Designing a nanobody against a VbhA antitoxin domain

The target is an antitoxin VbhA domain-containing protein from Actinomycetes. Its site is mostly helical, mixing small, hydrophobic and aromatic side chains with a few acidic ones. The binder is a 125-residue nanobody. All structures and binding effects here are computed, not measured.

Target sequence: MTDPMTTRFDIEQRWPELFDGLTETQRWSVAQSLAAAWHEGWEPNRADVANLTEYAGGRIDHAEYIRRSDASSKGTRGSAR

Starting nanobody: QVQLVETGGGLVQPGGSLRLSCTASGFTFSVYDMNWVRQAPGKGLEWLSGIDFINDESYYADSVKGRFTISRDNAKNTLYLQMNSLQPDDTAVYFCAKARAFLFGSYNVDGLDIWGQGTQVTVSS

Folding the sequences together gives this model.
Amino acid sequence: MTDPMTTRFDIEQRWPELFDGLTETQRWSVAQSLAAAWHEGWEPNRADVANLTEYAGGRIDHAEYIRRSDASSKGTRGSAR
Amino acid sequence: QVQLVETGGGLVQPGGSLRLSCTASGFTFSVYDMNWVRQAPGKGLEWLSGIDFINDESYYADSVKGRFTISRDNAKNTLYLQMNSLQPDDTAVYFCAKARAFLFGSYNVDGLDIWGQGTQVTVSS
């Protein structure tokens, strides 16, 4: 634990609708990656989470995921890399 | 402590093959994109390949596409690079590198935060 007032990072509680349709394995993988990013200083936001959950769930392909990630990095979230 | 250790480098003749391994410790391997990068003598860093953690999809620089194959084994915390049809221009130090969490378009070295010490690959007759 990195914060005694927080027992765990639970991004699924913030935007639960973004995880709709994901399998339990997909939800675990996404949640763990977002938690790792949060521990590394990422500021949680809906757009980044949606980009990852849509990719994990197959709603966008890898090329579209990368395109959105690059656009986000250049326009607004350079520190997210 | 976070560590990546590459092994499997060596001397090989043109047309030969090598398999590199990279063993990770000190972080949750399975939730990070992983990459291979090389540095030829007197040259800059060249990103070669990456594998995402969500779908295990693989990506390659044009210089190695069709000859190199990246893979990972999360149970062993190990990243692999199978290198076939090696040529003298492939002579370099090969590094594995961990992307920062939550990959954003990492087809280059800018998003890589933890690097191994490298393993030498020499392709010569």

Each candidate changes the binder and is compared with the baseline, the best design so far.

Ile54→Val shortens a CDR2 residue lying against target Ser29, Val30, Leu52, Tyr55 and Ala56. It is expected to leave affinity about the same, and the baseline stays. Valine keeps target Tyr55 and Ala56, while binder Phe53 picks up target Leu52, which may compensate.

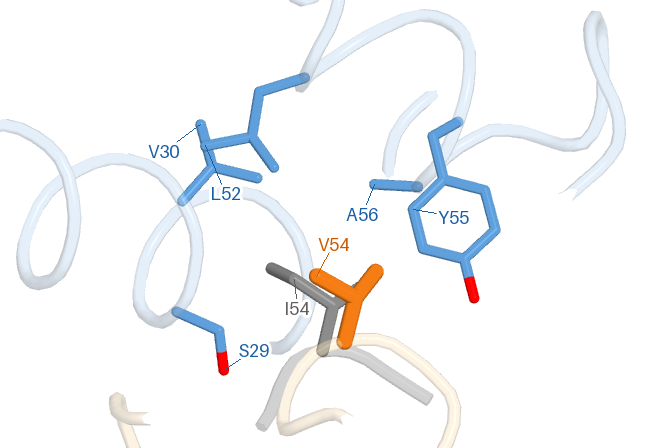
Ile54→Val, with the old side chain gray, the new one orange, and target Ser29, Val30, Leu52, Tyr55 and Ala56 blue. These views use one predicted model apiece and draw its polar contacts as dashes; some don't hold up in repeat predictions, and the text doesn't count them.

Val31→Asn replaces a CDR1 residue resting on target Gln32. For this variant, predicted binding weakens. It has no reliable modelled placement, so contacts cannot explain the loss.

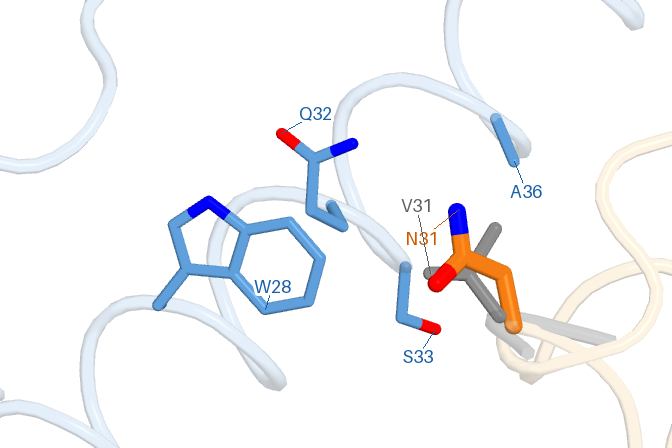
Val31→Asn with target Trp28, Gln32, Ser33 and Ala36.

Phe104→His alters a CDR3 ring that meets target Ser69. It makes computed binding little different. Histidine finds no lasting partner, binder Leu103 reaches target Asp48, and binder Tyr107 loses its hydrogen bond to target His62. The phenyl ring seems dispensable in this arrangement.

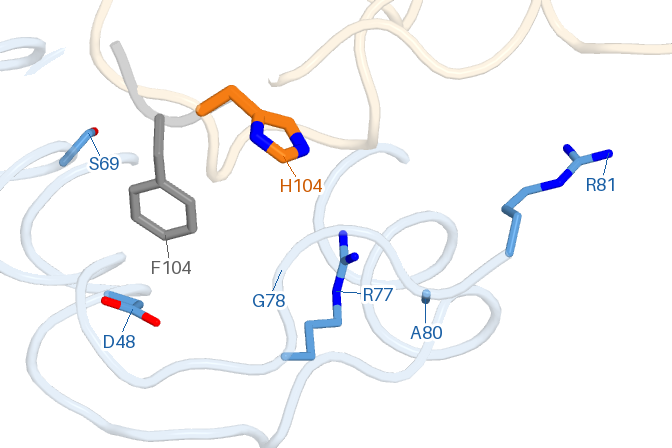
Phe104→His with target Asp48, Ser69 and Arg77.

Asp113→Asn removes a CDR3 negative charge near the similarly charged target Glu40. Introducing it keeps predicted affinity about level. Asparagine only grazes that glutamate, and any repulsion was probably minor.

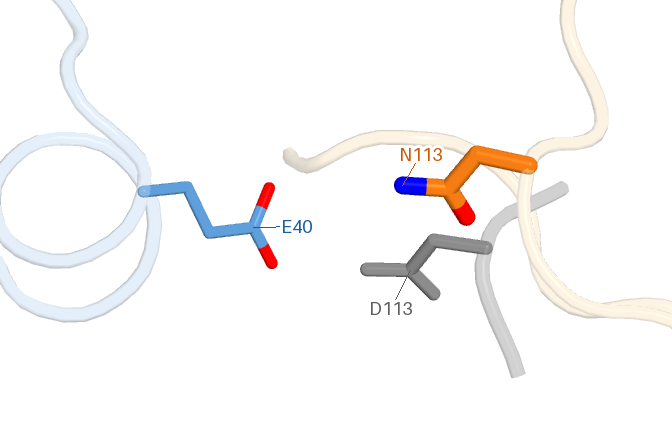
Asp113→Asn with target Glu40.

Phe53→Leu/Ala101→Lys changes a ring on target Ser33 and an alanine that sits on target Ala36 and Ala37, its backbone hydrogen-bonded to Glu40. The pair is expected to lower affinity. No dependable pose emerges. Lysine may be too large for the alanine's place, but neither change is tested alone.

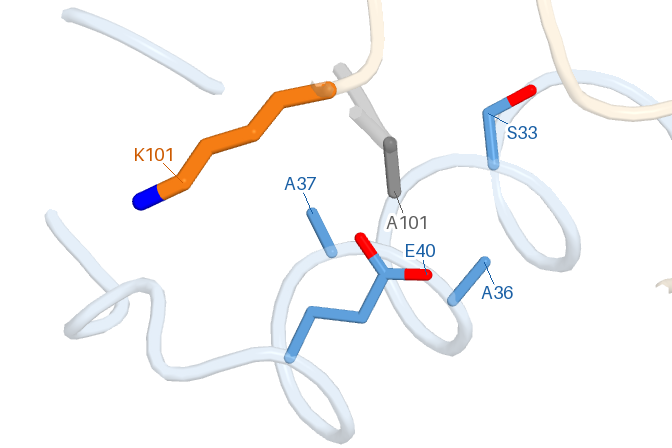
Ala101→Lys with target Ser33, Ala36, Ala37 and Glu40.

Phe104→Leu swaps the ring on target Ser69 for a branched chain. Modelled binding strength persists. Leucine skims target Ile66 and Ser69, and binder Ser106 gains a hydrogen bond to target Asp70, perhaps offsetting the looser packing.

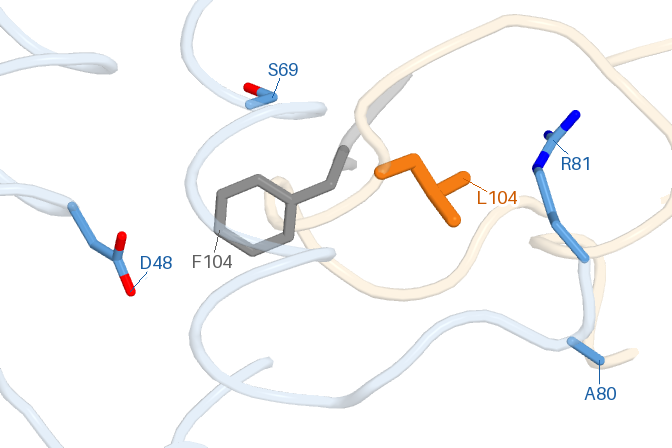
Phe104→Leu with target Asp48, Ser69, Ala80 and Arg81.

Phe104→Asn puts a small amide at the same contact with target Ser69. It makes little difference to predicted binding. Asparagine brushes target Ser69 and Asp70, again suggesting that this position contributes little in the starting design.

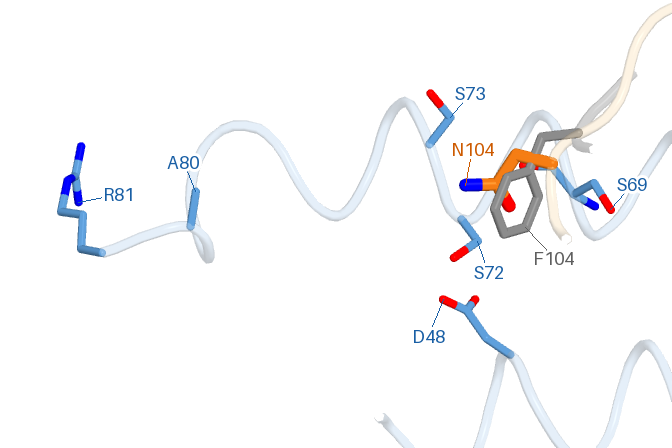
Phe104→Asn with target Asp48, Ser69, Ser72 and Ser73.

Glu57→Tyr replaces a CDR2 acid hydrogen-bonded to target Tyr55. Introducing it raises predicted affinity, and this candidate becomes the baseline. The new ring lies against target His62. That packing may outweigh the loss of the acid's hydrogen bond and of those from binder Tyr32 and Tyr107 to target Glu40 and His62, respectively.

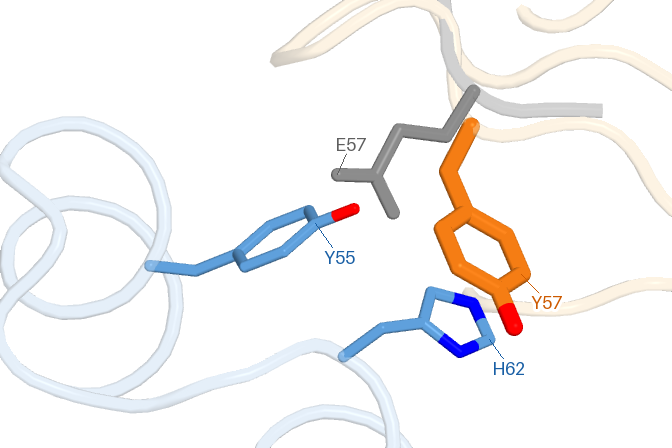
Glu57→Tyr with target Tyr55 and His62.

Phe102→Leu changes a CDR3 residue now touching target Ala37, Trp42 and Asp48. It is expected to leave affinity roughly intact and is not kept. Leucine meets target Leu34, Ala37, Trp42 and Leu52, so this hydrophobic patch apparently accepts a side chain without a ring.

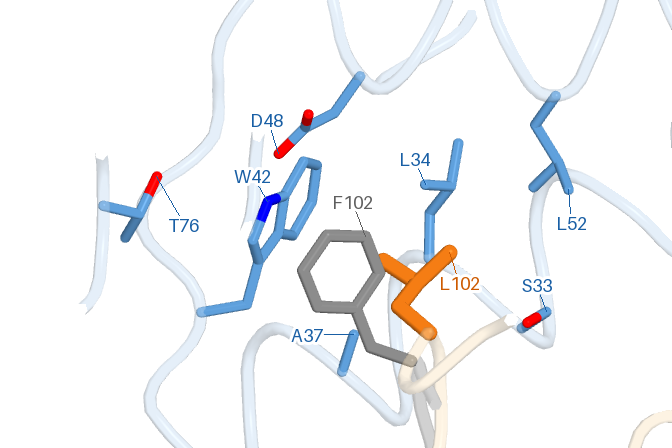
Phe102→Leu with target Leu34, Ala37, Trp42, Asp48 and Leu52.

Phe102→Arg gives a positive charge to the same residue on target Ala37, Trp42 and Asp48. For this variant, computed binding strength shrinks sharply. Arginine lies against target Tyr65 instead, and giving up the hydrophobic contact is the likely cost.

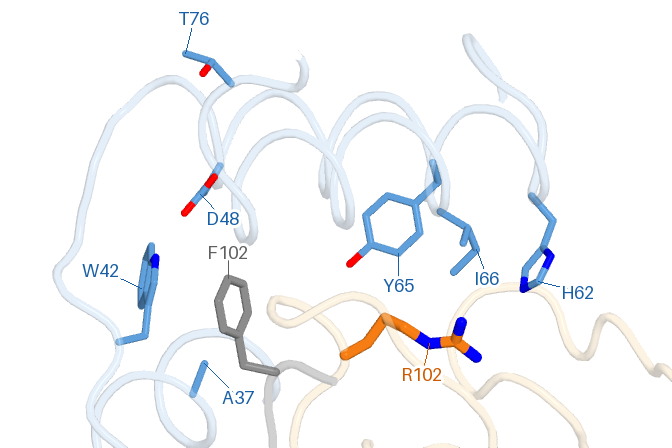
Phe102→Arg with target Ala37, Trp42, Asp48 and Tyr65.

Gly105→Tyr adds a ring where CDR3 only grazes target Ile66. It leaves predicted binding much the same. Binder Tyr107 settles on target Ile66, but the added ring finds no stable contact, which may be why it brings no gain.

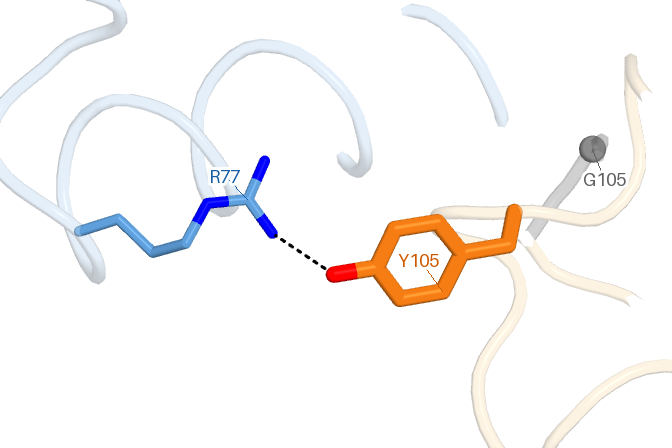
Gly105→Tyr with target Arg77, the old binder laid onto the new pose.

Tyr59→Val shrinks a CDR2 residue resting on target His62. Introducing it raises modelled affinity, so it joins Tyr57 in the baseline. Valine hardly reaches the histidine, while binder Tyr107 now hydrogen-bonds to it and packs against both it and target Ile66. The smaller residue plausibly makes room for Tyr107.

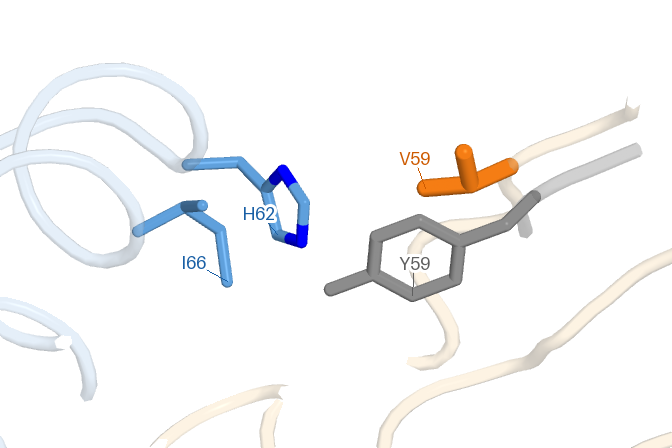
Tyr59→Val with target His62 and Ile66.

Asp52→Tyr enlarges a CDR2 residue that touches and hydrogen-bonds to target Tyr55. It is expected to lower affinity greatly. Tyrosine reaches target Tyr55, His62, Tyr65 and Ile66 and hydrogen-bonds to His62, but binder Ile54, Asn55 and Tyr107 lose packing on target Leu52, Tyr55 and His62, respectively. The ring seems to gain its contacts at its neighbours' expense.

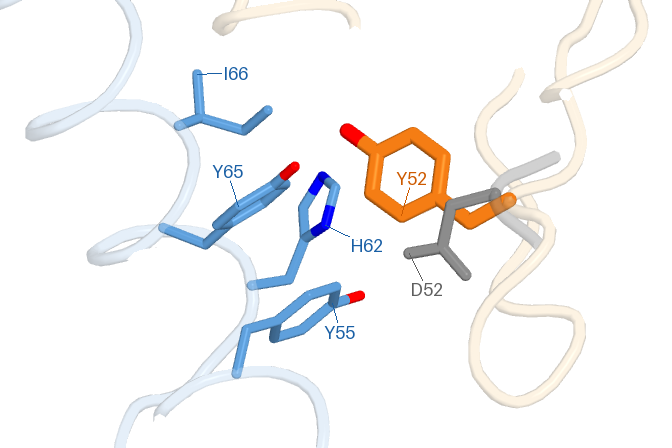
Asp52→Tyr with target Tyr55, His62, Tyr65 and Ile66.

Ile54→Phe/Leu103→Met changes an isoleucine on target Leu52, Tyr55 and Ala56 and a leucine on target Trp42. Predicted binding strength falls steeply. Phenylalanine keeps target Ala56 but trades Leu52 and Tyr55 for Gln26 and Ser29, and methionine makes only glancing contacts. A new salt bridge from binder Lys98 to target Glu40 apparently cannot make up for the lost packing. Either change could be responsible.

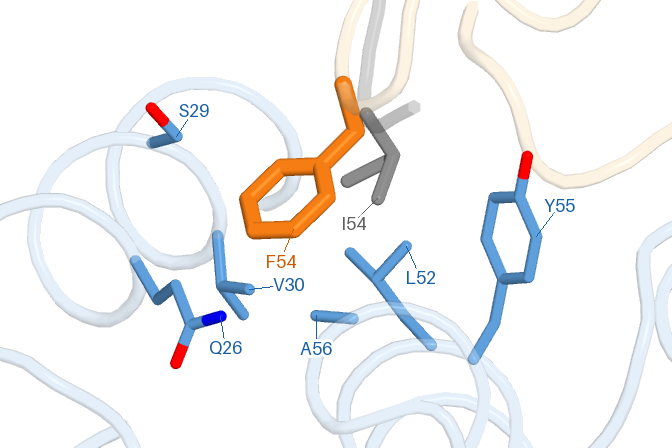
Ile54→Phe with target Gln26, Ser29, Leu52, Tyr55 and Ala56.

Ile54→Val/Phe102→Arg changes the same isoleucine, on target Leu52, Tyr55 and Ala56, and a ring now on target Leu34, Ala37 and Leu52. The pair makes predicted binding stronger and enters the baseline. Valine keeps target Tyr55 and Ala56, with binder Phe53 taking over target Leu52. Arginine lies along target Ala37 and Glu40, its backbone hydrogen-bonded to the latter.

On earlier baselines, the valine alone is neutral and the arginine alone is very costly, so context matters. Here binder Phe104 covers target Leu34, Ala37 and Trp42, suggesting that CDR3 has shifted to refill the patch vacated by Phe102. Whether Val54, the earlier Val59 or both permit this is unresolved.

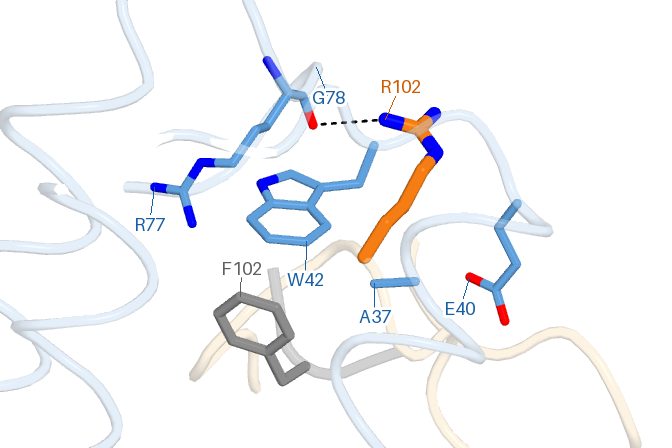
Phe102→Arg with target Ala37, Glu40 and Trp42, the old binder laid onto the new pose.

Ser30→Ile enlarges a CDR1 residue that just reaches target Trp28. Introducing it lowers computed affinity. Isoleucine does pack against the tryptophan, so the contacts do not explain the loss.

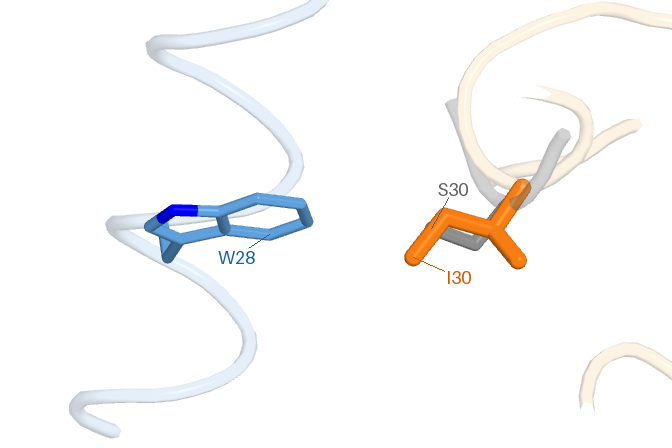
Ser30→Ile with target Trp28.

Phe104→Gly removes the ring now on target Leu34, Ala37 and Trp42. It is expected to lower affinity. Glycine only skims target Tyr65 and Ser69. Binder Leu103 moves onto the patch, but binder Val31 and Tyr32 lose target Ser29 and Ala36, respectively. The ring probably matters more in its new location, and glycine may also loosen the loop.

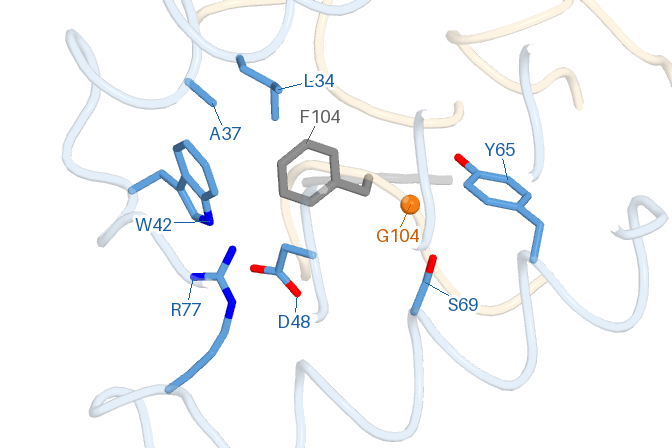
Phe104→Gly with target Leu34, Ala37, Trp42, Tyr65 and Ser69.

Arg102→Phe/Phe104→His replaces the arginine on target Ala37 and Glu40 and the ring on target Leu34, Ala37 and Trp42. For this variant, modelled binding weakens. Binder Phe102 reclaims the patch and touches target Asp48, while histidine merely brushes target Asp70, Ser73 and Arg77. Losing the arginine's contacts with target Glu40 may contribute, though the two changes are not separated.

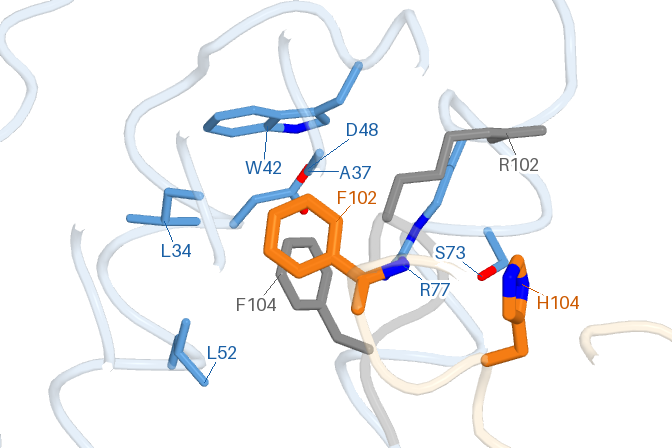
Arg102→Phe/Phe104→His with target Leu34, Ala37, Trp42 and Ser73, the old binder laid onto the new pose.

Tyr57→Glu restores the original acid in place of the ring on target His62. It makes predicted binding little different, and the baseline stays. Glutamate lies against target Tyr55 and His62, binder Phe104 gains target Asp48, and binder Tyr107 loses its hydrogen bond to target His62. The tyrosine's earlier advantage seems to depend on its surroundings.

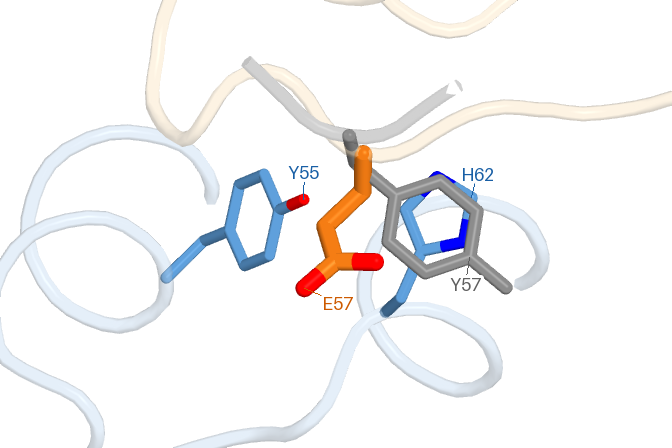
Tyr57→Glu with target Tyr55 and His62.

The best design carries Ile54→Val/Glu57→Tyr/Tyr59→Val/Phe102→Arg. It is predicted to bind far better than the start, with a confidently modelled interface.

Final nanobody: QVQLVETGGGLVQPGGSLRLSCTASGFTFSVYDMNWVRQAPGKGLEWLSGIDFVNDYSVYADSVKGRFTISRDNAKNTLYLQMNSLQPDDTAVYFCAKARARLFGSYNVDGLDIWGQGTQVTVSS

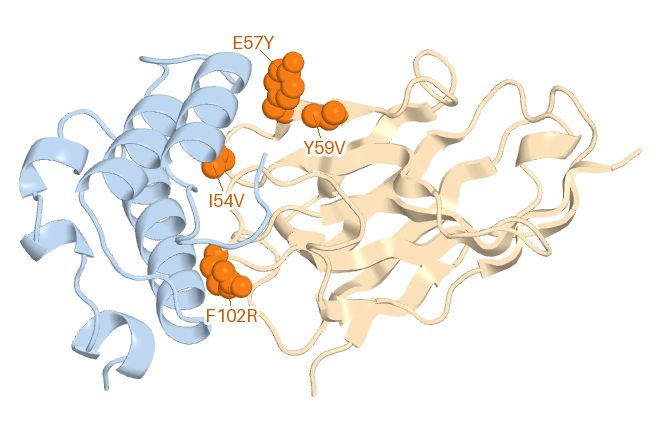
The final complex, target pale blue and binder pale orange, with side chains that differ from the start as orange spheres.

The predictions favor a binder that covers target Leu34, Ala37 and Trp42 with a hydrophobic CDR3 side chain. In the best arrangement binder Phe104 does this, while a small Ala101 sits on target Ala36 and Ala37, and the backbones of binder Ala101 and Arg102 hydrogen-bond to target Glu40. Around target Tyr55 they favor compact CDR2 residues: Asp52 and Asn55 for hydrogen bonds and Val54 for packing, with Phe53 alongside on target Leu52. Target His62 and Ile66 suit binder Tyr107, apparently helped by a small residue at binder position 59, while position 57 accepts tyrosine or glutamate.

In the binder, the predictions argue against tyrosine at 52, asparagine at 31, isoleucine at 30, and removing Phe104 once it holds the patch. They also disfavor the pairs Phe53→Leu/Ala101→Lys and Ile54→Phe/Leu103→Met. Arginine at 102 appears useful only when another side chain takes over the hydrophobic contact.